The target is a DUF1871 domain-containing protein from Hymenobacter, and the sequence used here may be a single domain of it.

Target sequence: MVTLTEHLFTQVNAVLAEWNPIGVPDGPAQDEYQPYVAIVVETWNRSRDVEAALVWVYTQPLGYDINPAFSRATRRFASQLNQLLQAQEGA

The binder is a minibinder of 89 residues, which starts as: SLKEFIKRKREELIEEYKKRAKDPIIRKIIKIQRKALAAATTAMMRGGPEEAIAKIRELISELPSEASEEDIERARKMMEEIIEELKAQ

Predicted complex (target, then binder):
């Protein structure tokens, strides 16, 4: 189980901004996904299925349909989030 | 719906950023507007439209005084539209 500290928020947000599935410009990308950071951490604590959290964010609050490019990117960034969050549990 | 409203406003701000982001005052305004959309998104996901409305009103007061009257009014109007949409939920 991990606690959402300010430091972890910043780290997770940076990954979500890089993920950037709707393609907003880099400046806005730093703000666009902030509302979803808690969802990612909560999903990790509950089920570890971060990929499902990213798919949920894209399709529900963001309102877009999945596509193959999205799915490929989302698997990659979910793996990156898994590594980050796993390291937090070790700390 | 609130979801469609937020999506439309987000896309509008993305286009405005592409057009005007070389101006640091405009970047500041757009960041405030995006924070207002983020508050509305949180209310959509988790409830609490009154909290979001209060946050957006605070954000309106943070609009930079050095901006042109036209740019301030445009941003304020958009943020008040978000408040009205939240109230309609």
């Amino acid at each position: 189980m991990v606690t959402l500290t300010e430091h972890l928020f910043t780290q997770v947000n940076a990954v979500l901004a890089e993920w950037n599935p709707i393609g907003v410009p880099d400046g806005p990308a730093q703000d666009e996904y902030q509302p979803y950071v808690a969802i990612v951490v909560e999903t990790w604590n509950r089920s570890r299925d971060v990929e499902a959290a990213l798919v949920w964010v894209y399709t529900q609050p963001l309102g877009y349909d999945i596509n193959p490019a999205f799915s490929r990117a989302t698997r990659r960034f979910a793996s990156q989030l898994n590594q980050l969050l796993q390291a937090q549990e070790g700390a | 719906s609130l979801k469609e409203f937020i999506k439309r406003k987000r896309e509008e701000l993305i286009e405005e950023y592409k057009k005007r982001a070389k101006d640091p005052i405009i970047r500041k305004i757009i960041k405030i507007q995006r924070k207002a959309l983020a508050a509305a998104t949180t209310a959509m996901m988790r409830g609490g439209p009154e909290e979001a409305i209060a946050k957006i009103r605070e954000l309106i007061s943070e609009l930079p005084s050095e901006a042109s009257e036209e740019d301030i009014e445009r941003a304020r109007k958009m943020m008040e539209e978000i408040i009205e949409e939240l109230k309609a939920q």

The site combines a nonpolar patch (target P35, Y36, I39, W56 and P61), acidic helical residues (D31, E32 and E42), and two stretches that are largely loop, one from I22 to P28 and one around G63 and Y64. Binder helices 1 and 2 lie against it. All the complexes described are computer models, so every binding outcome is a prediction and none is a measurement.

Mutations are always in the binder. Each step is made on the current lead, initially the starting design, and is compared with it.

What happens with R10→Y/K31→R, one mutation in each of those helices?

Result: The variant ranks lower, and no reliable binding pose emerges. Binder R10 packs against target E32, forms a salt bridge with it and hydrogen-bonds to target Y64, while binder K31 only grazes target D31. Tyrosine cannot supply the positive charge for that bridge, a plausible cause, although the two mutations are not tested separately.

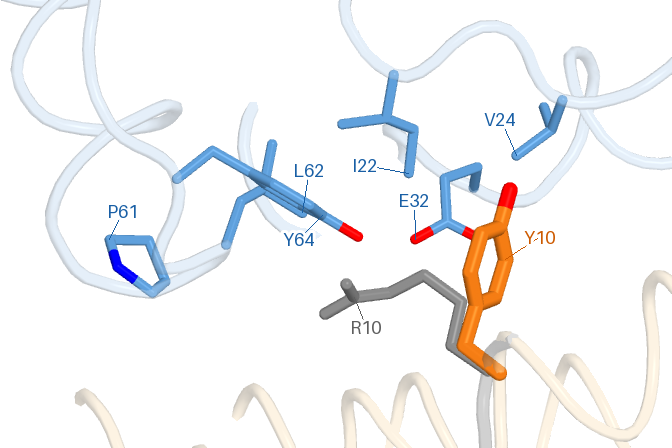
R10→Y, laid onto the earlier pose near target E32, L62 and Y64, with the old side chain gray, the new one orange and target residues blue. Each close-up shows one of several predicted models, with close polar atoms joined by dashes; a bond that most other predictions lack is treated as absent in the text.

How does T42→V/P49→K, in helices 2 and 3, fare?

Result: The pair is predicted to be advantageous and becomes the current lead. Binder V42 brushes target P35 just as threonine did, and position 49 has no lasting contact before or after. Elsewhere, binder R34 gains a salt bridge to target D31. Valine may suit the nonpolar proline, or losing the binder's own proline may alter helix 3, but the direct contacts do not explain the gain.

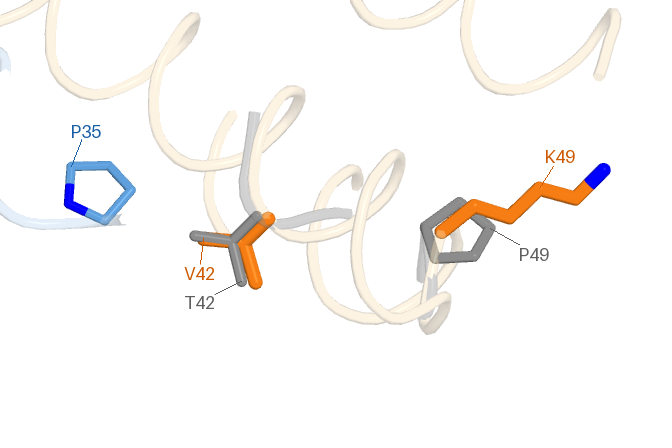
T42→V/P49→K, with target P35.

What about I6→D/K22→S, in helix 1 and a loop?

Result: This ranks far lower, and the model cannot place the binder with confidence. Neither original residue holds a steady contact with the target, so the explanation may lie in the fold. Aspartate is a poor helix former and would be costly if I6 helps pack the binder's core.

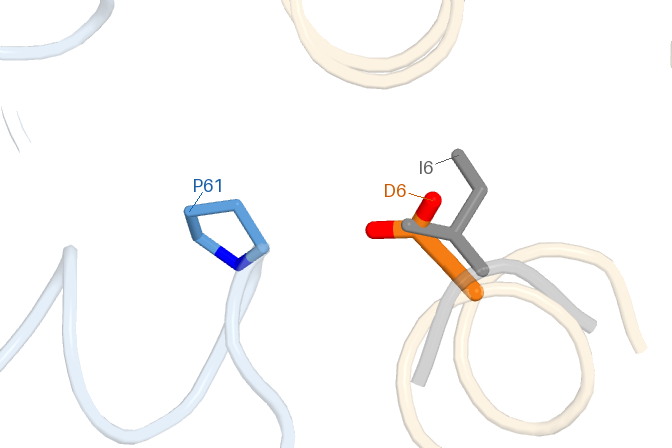
I6→D, with target P61.

Does R34→Y/M45→G, both in helix 2, help or hurt?

Result: It is predicted to be severely damaging, leaving no dependable pose. Binder R34 bridges to target D31 and E32, packs on P28 and hydrogen-bonds to that proline's backbone. Binder M45 rests against target Y36, I39, W56 and P61. Tyrosine removes the charge from one anchor and glycine removes the whole side chain from the other, so either could be responsible.

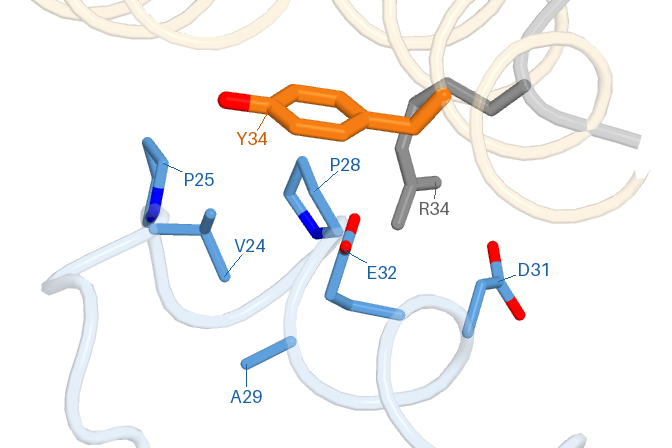
R34→Y, with target P28, D31 and E32.

How does the binder respond to I14→K/R34→Q?

Result: It ranks much lower, and its placement becomes uncertain. Glutamine can donate hydrogen bonds but cannot form the salt bridges of binder R34. In helix 1, lysine brings a charge to the spot where I14 makes a nonpolar contact with target V24.

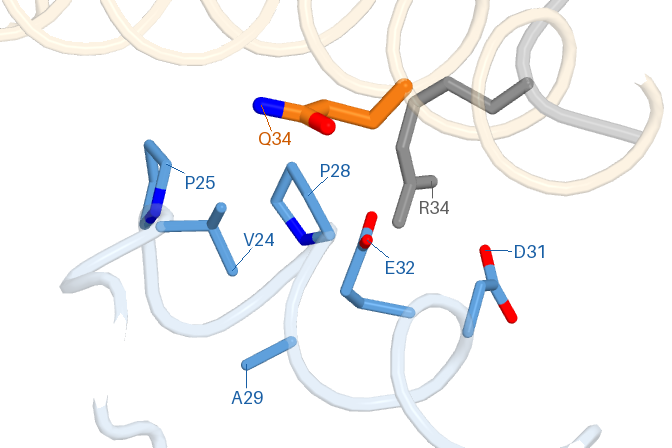
R34→Q, with target P28, D31 and E32.

What follows from R34→L/R46→Y, both in helix 2?

Result: Heavy damage is predicted, with no trustworthy pose. Binder R46 pairs with target E42, so these mutations remove the partners of three target acids: D31, E32 and E42. Leucine might still pack on target P28, but it offers the acids nothing.

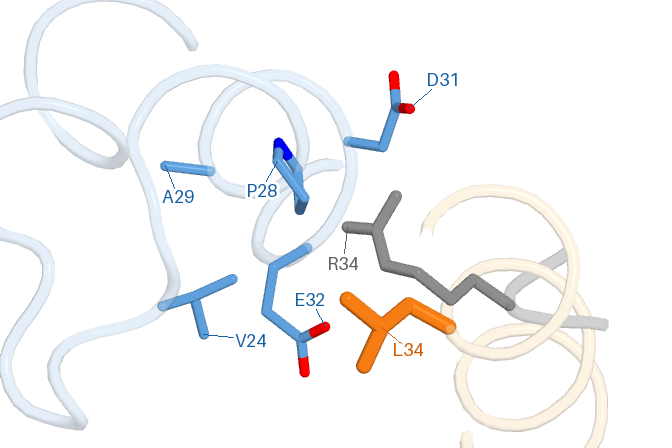
R34→L, with target P28, D31 and E32.

Where does K31→A/R34→T rank?

Result: Far lower than the current lead, without a settled pose. Both mutations put short, neutral side chains opposite target D31 and E32. Because binder K31 only skims D31 while R34 is closely engaged, the arginine is the likelier loss.

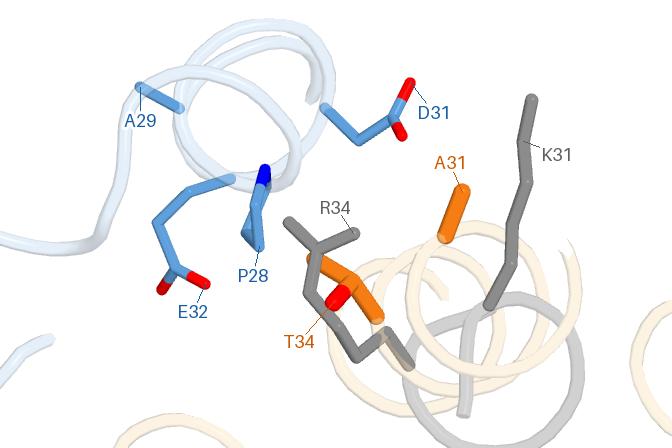
R34→T and K31→A, with target P28, D31 and E32.

What does K3→R/M45→K, in helices 1 and 2, do?

Result: The pair is predicted to be strongly damaging, and no convincing complex forms. Binder K3 lies against target G63, and arginine keeps its charge. The larger chemical change is at binder position 45, where lysine is about as long as methionine but would carry a charge into the nonpolar patch around target W56.

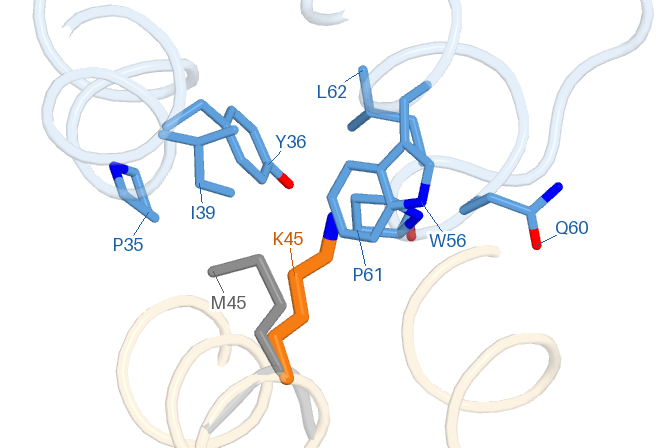
M45→K, laid onto the earlier pose near target Y36, I39, W56 and P61.

And K3→R/E11→R, both in helix 1?

Result: This variant ranks lower. Binder R3 keeps the contact with target G63 and adds hydrogen bonds to the side chain and backbone of Q60. However, binder E11 had a hydrogen bond to target Y64, which R11 only grazes, so the lost bond may outweigh the new ones. The pose survives with R3, which points to M45→K as the main problem in the previous step.

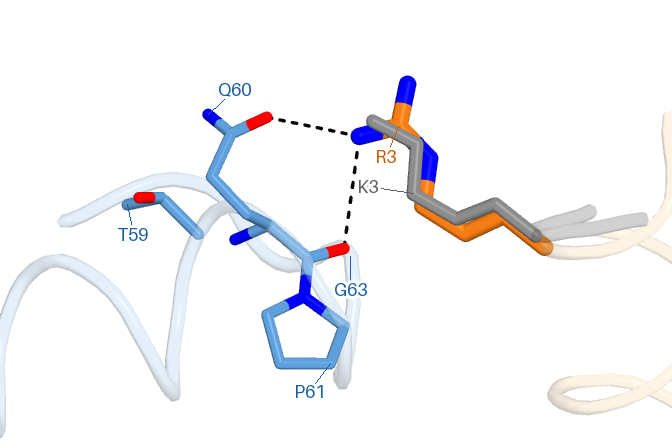
K3→R, with target Q60, P61 and G63.

What is the effect of K7→Y/I14→A, along helix 1?

Result: The design ranks far lower and has no reliable pose. Binder K7 hydrogen-bonds to the backbone of target G63 and packs against G63 and Y64, an arrangement that a rigid ring may not reproduce. Alanine at binder position 14 is probably too short to reach target V24.

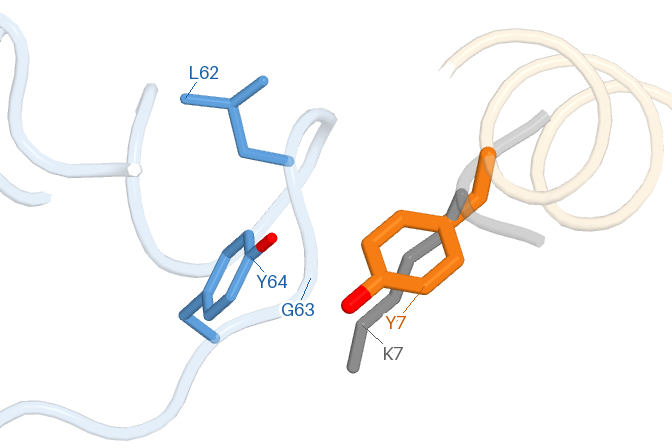
K7→Y, with target L62, G63 and Y64.

How does R10→F/R34→F turn out?

Result: The prediction is severe damage, with the binder's position unresolved. In the current lead, both arginines form salt bridges with target E32, and they hydrogen-bond to the target backbone, R10 at L62 and R34 at P28. Phenylalanine offers packing surface but can make neither kind of polar interaction.

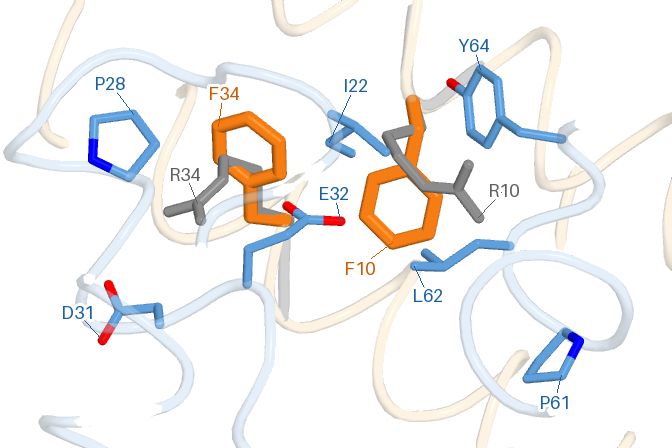
R10→F/R34→F, laid onto the earlier pose near target P28, D31, E32 and L62.

What comes of I14→V/Y17→W, in helix 1?

Result: These conservative mutations rank much lower, and the model finds no secure pose. Binder I14 packs on target V24, and binder Y17 on target P25 and P28. Valine is one carbon smaller and tryptophan is bulkier than the residue it replaces, suggesting that shape matters here as well as nonpolar character.

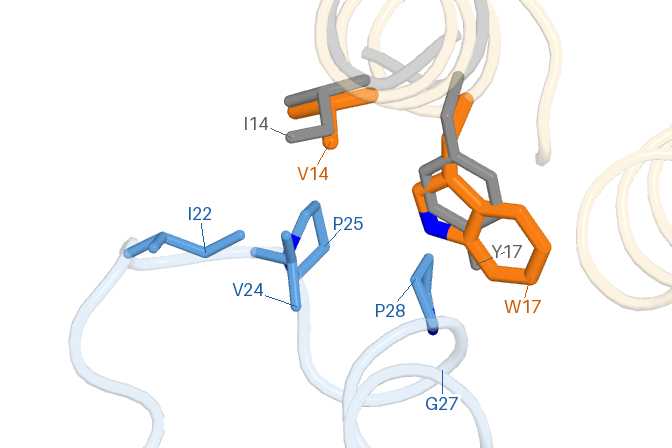
Y17→W and I14→V, with target V24, P25 and P28.

How does Y17→A/R46→V compare?

Result: It is predicted to be very damaging, and the pose is no longer dependable. Aromatic rings pack well against prolines, and alanine removes the ring that faces target P25 and P28. Valine also gives up the salt bridge to target E42, so the blame cannot be divided.

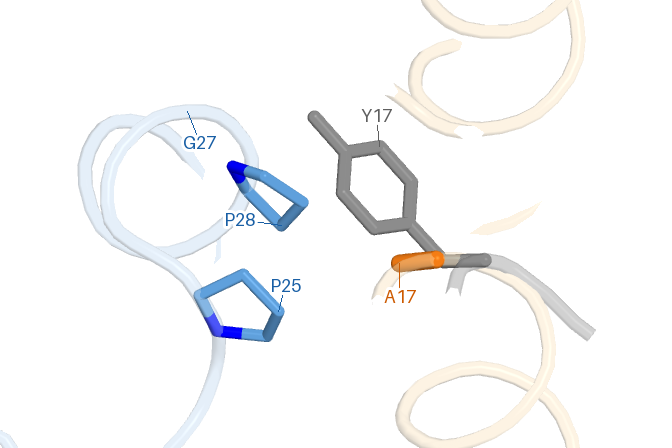
Y17→A, with target P25, G27 and P28.

What happens with K7→E/K31→I?

Result: The variant ranks far lower, with no well-defined complex. Glutamate cannot donate the hydrogen bond that binder K7 gives to the backbone of target G63, and isoleucine removes a positive charge near target D31. Both changes also make the binder more negative, which probably suits this acidic site poorly.

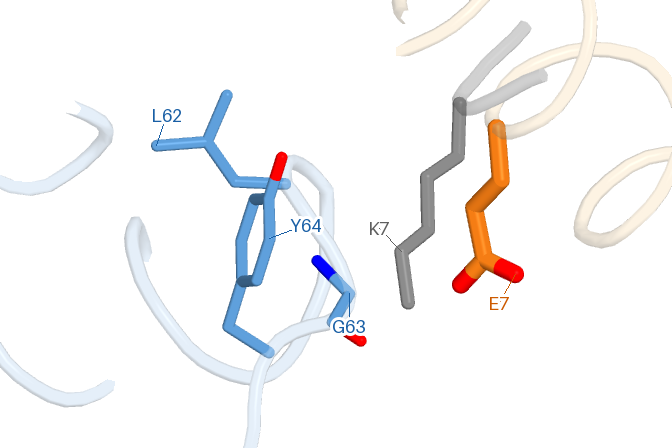
K7→E, with target L62, G63 and Y64.

Does K3→R/K7→R change the ranking?

Result: Yes, it ranks lower. Binder R3 again hydrogen-bonds to target Q60, and also packs against it. Binder R7 keeps the backbone bond to target G63 and the contact with Y64, but stops packing on G63. Lysine may simply fit this loop better, and the extra bonds to Q60 again bring no net benefit.

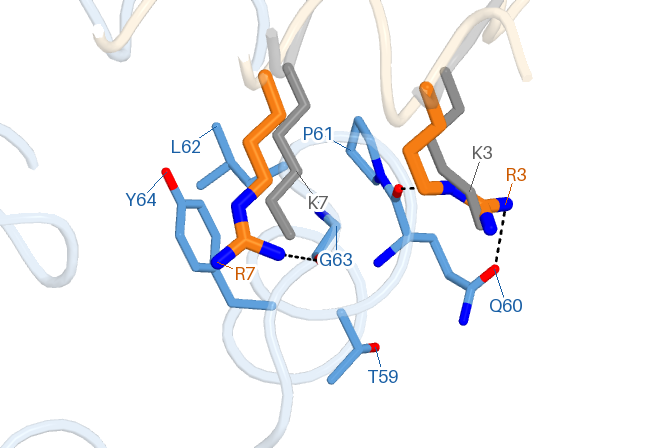
K3→R/K7→R, with target Q60, G63 and Y64.

What about K7→R/R46→N?

Result: The combination is predicted to be damaging. Binder R7 loses the same packing on target G63, and the short, neutral N46 has no lasting contact where arginine reached target E42. The pose persists, so that salt bridge may be helpful without being essential for placing the binder.

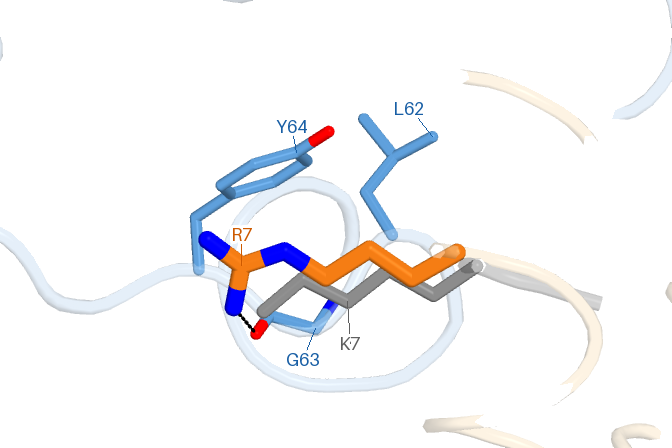
K7→R, with target L62, G63 and Y64.

How does E4→G/I26→A, in helices 1 and 2, fare?

Result: It ranks higher and takes over as the current lead. Neither position holds a steady target contact before or after, so contacts do not account for the gain. Removing a negative charge, or letting the helices settle a little differently, might contribute.

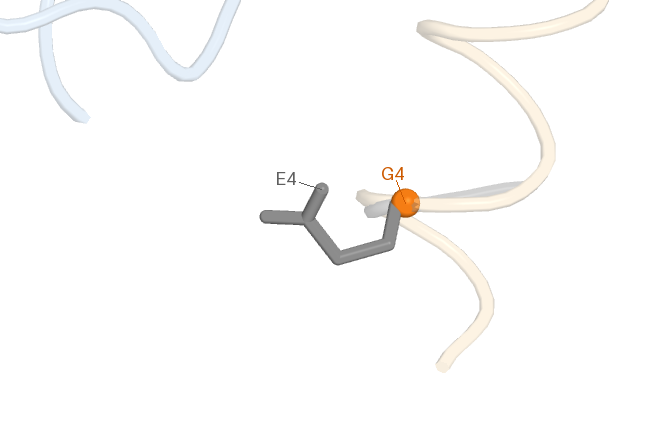
E4→G, with no target residue close enough to be drawn.

What does K3→T/K35→E, also in helices 1 and 2, do?

Result: The pair is predicted to be advantageous and is carried forward. Binder K3 by now only skims target T59, Q60, P61 and G63, and T3 skims the last three. Binder position 35 has no stable contact either way. The gains appear elsewhere: binder I14 now also packs on target P25, and binder K31 forms a salt bridge with target D31. This suggests a small shift in fit that cannot be assigned to either mutation alone.

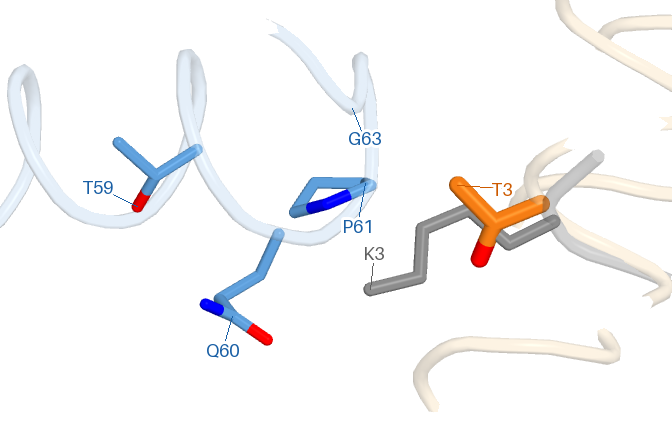
K3→T, with target Q60, P61 and G63.

This design is the best overall. It carries K3→T/E4→G/I26→A/K35→E/T42→V/P49→K, ranks far higher than the start and has a confidently predicted interface.

Final sequence: SLTGFIKRKREELIEEYKKRAKDPIARKIIKIQREALAAATVAMMRGGKEEAIAKIRELISELPSEASEEDIERARKMMEEIIEELKAQ

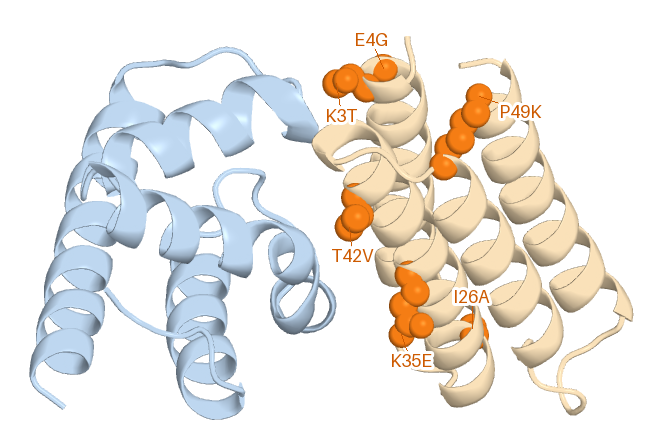
The whole final complex, with the target pale blue, the binder pale orange and side chains that differ from the start as orange spheres.

What does this target want from a binder? Since mutations come in pairs, the preferences at single positions are inferences. The predictions favor long, positive side chains facing the target's acids: binder R34 across D31 and E32, R10 on E32, K31 on D31 and R46 on E42. At target G63 and Y64, they favor lysine at binder position 7 and glutamate at 11.

They also favor closely fitted packing. Binder M45 covers target P35, Y36, I39, W56 and P61, while binder I14 and Y17 meet target V24, P25 and P28. Binder K18, T41 and M44 add contacts with target P25, Y36 and P61 respectively, but are untested.

The models argue against neutral replacements for the interface arginines, charge or lost bulk at binder positions 14 and 45, resizing Y17, and aspartate at position 6 paired with serine at 22. Extra hydrogen bonds from position 3 are no guarantee of a higher rank. The predicted gains come from keeping the anchors intact and varying positions that touch the target lightly or not at all.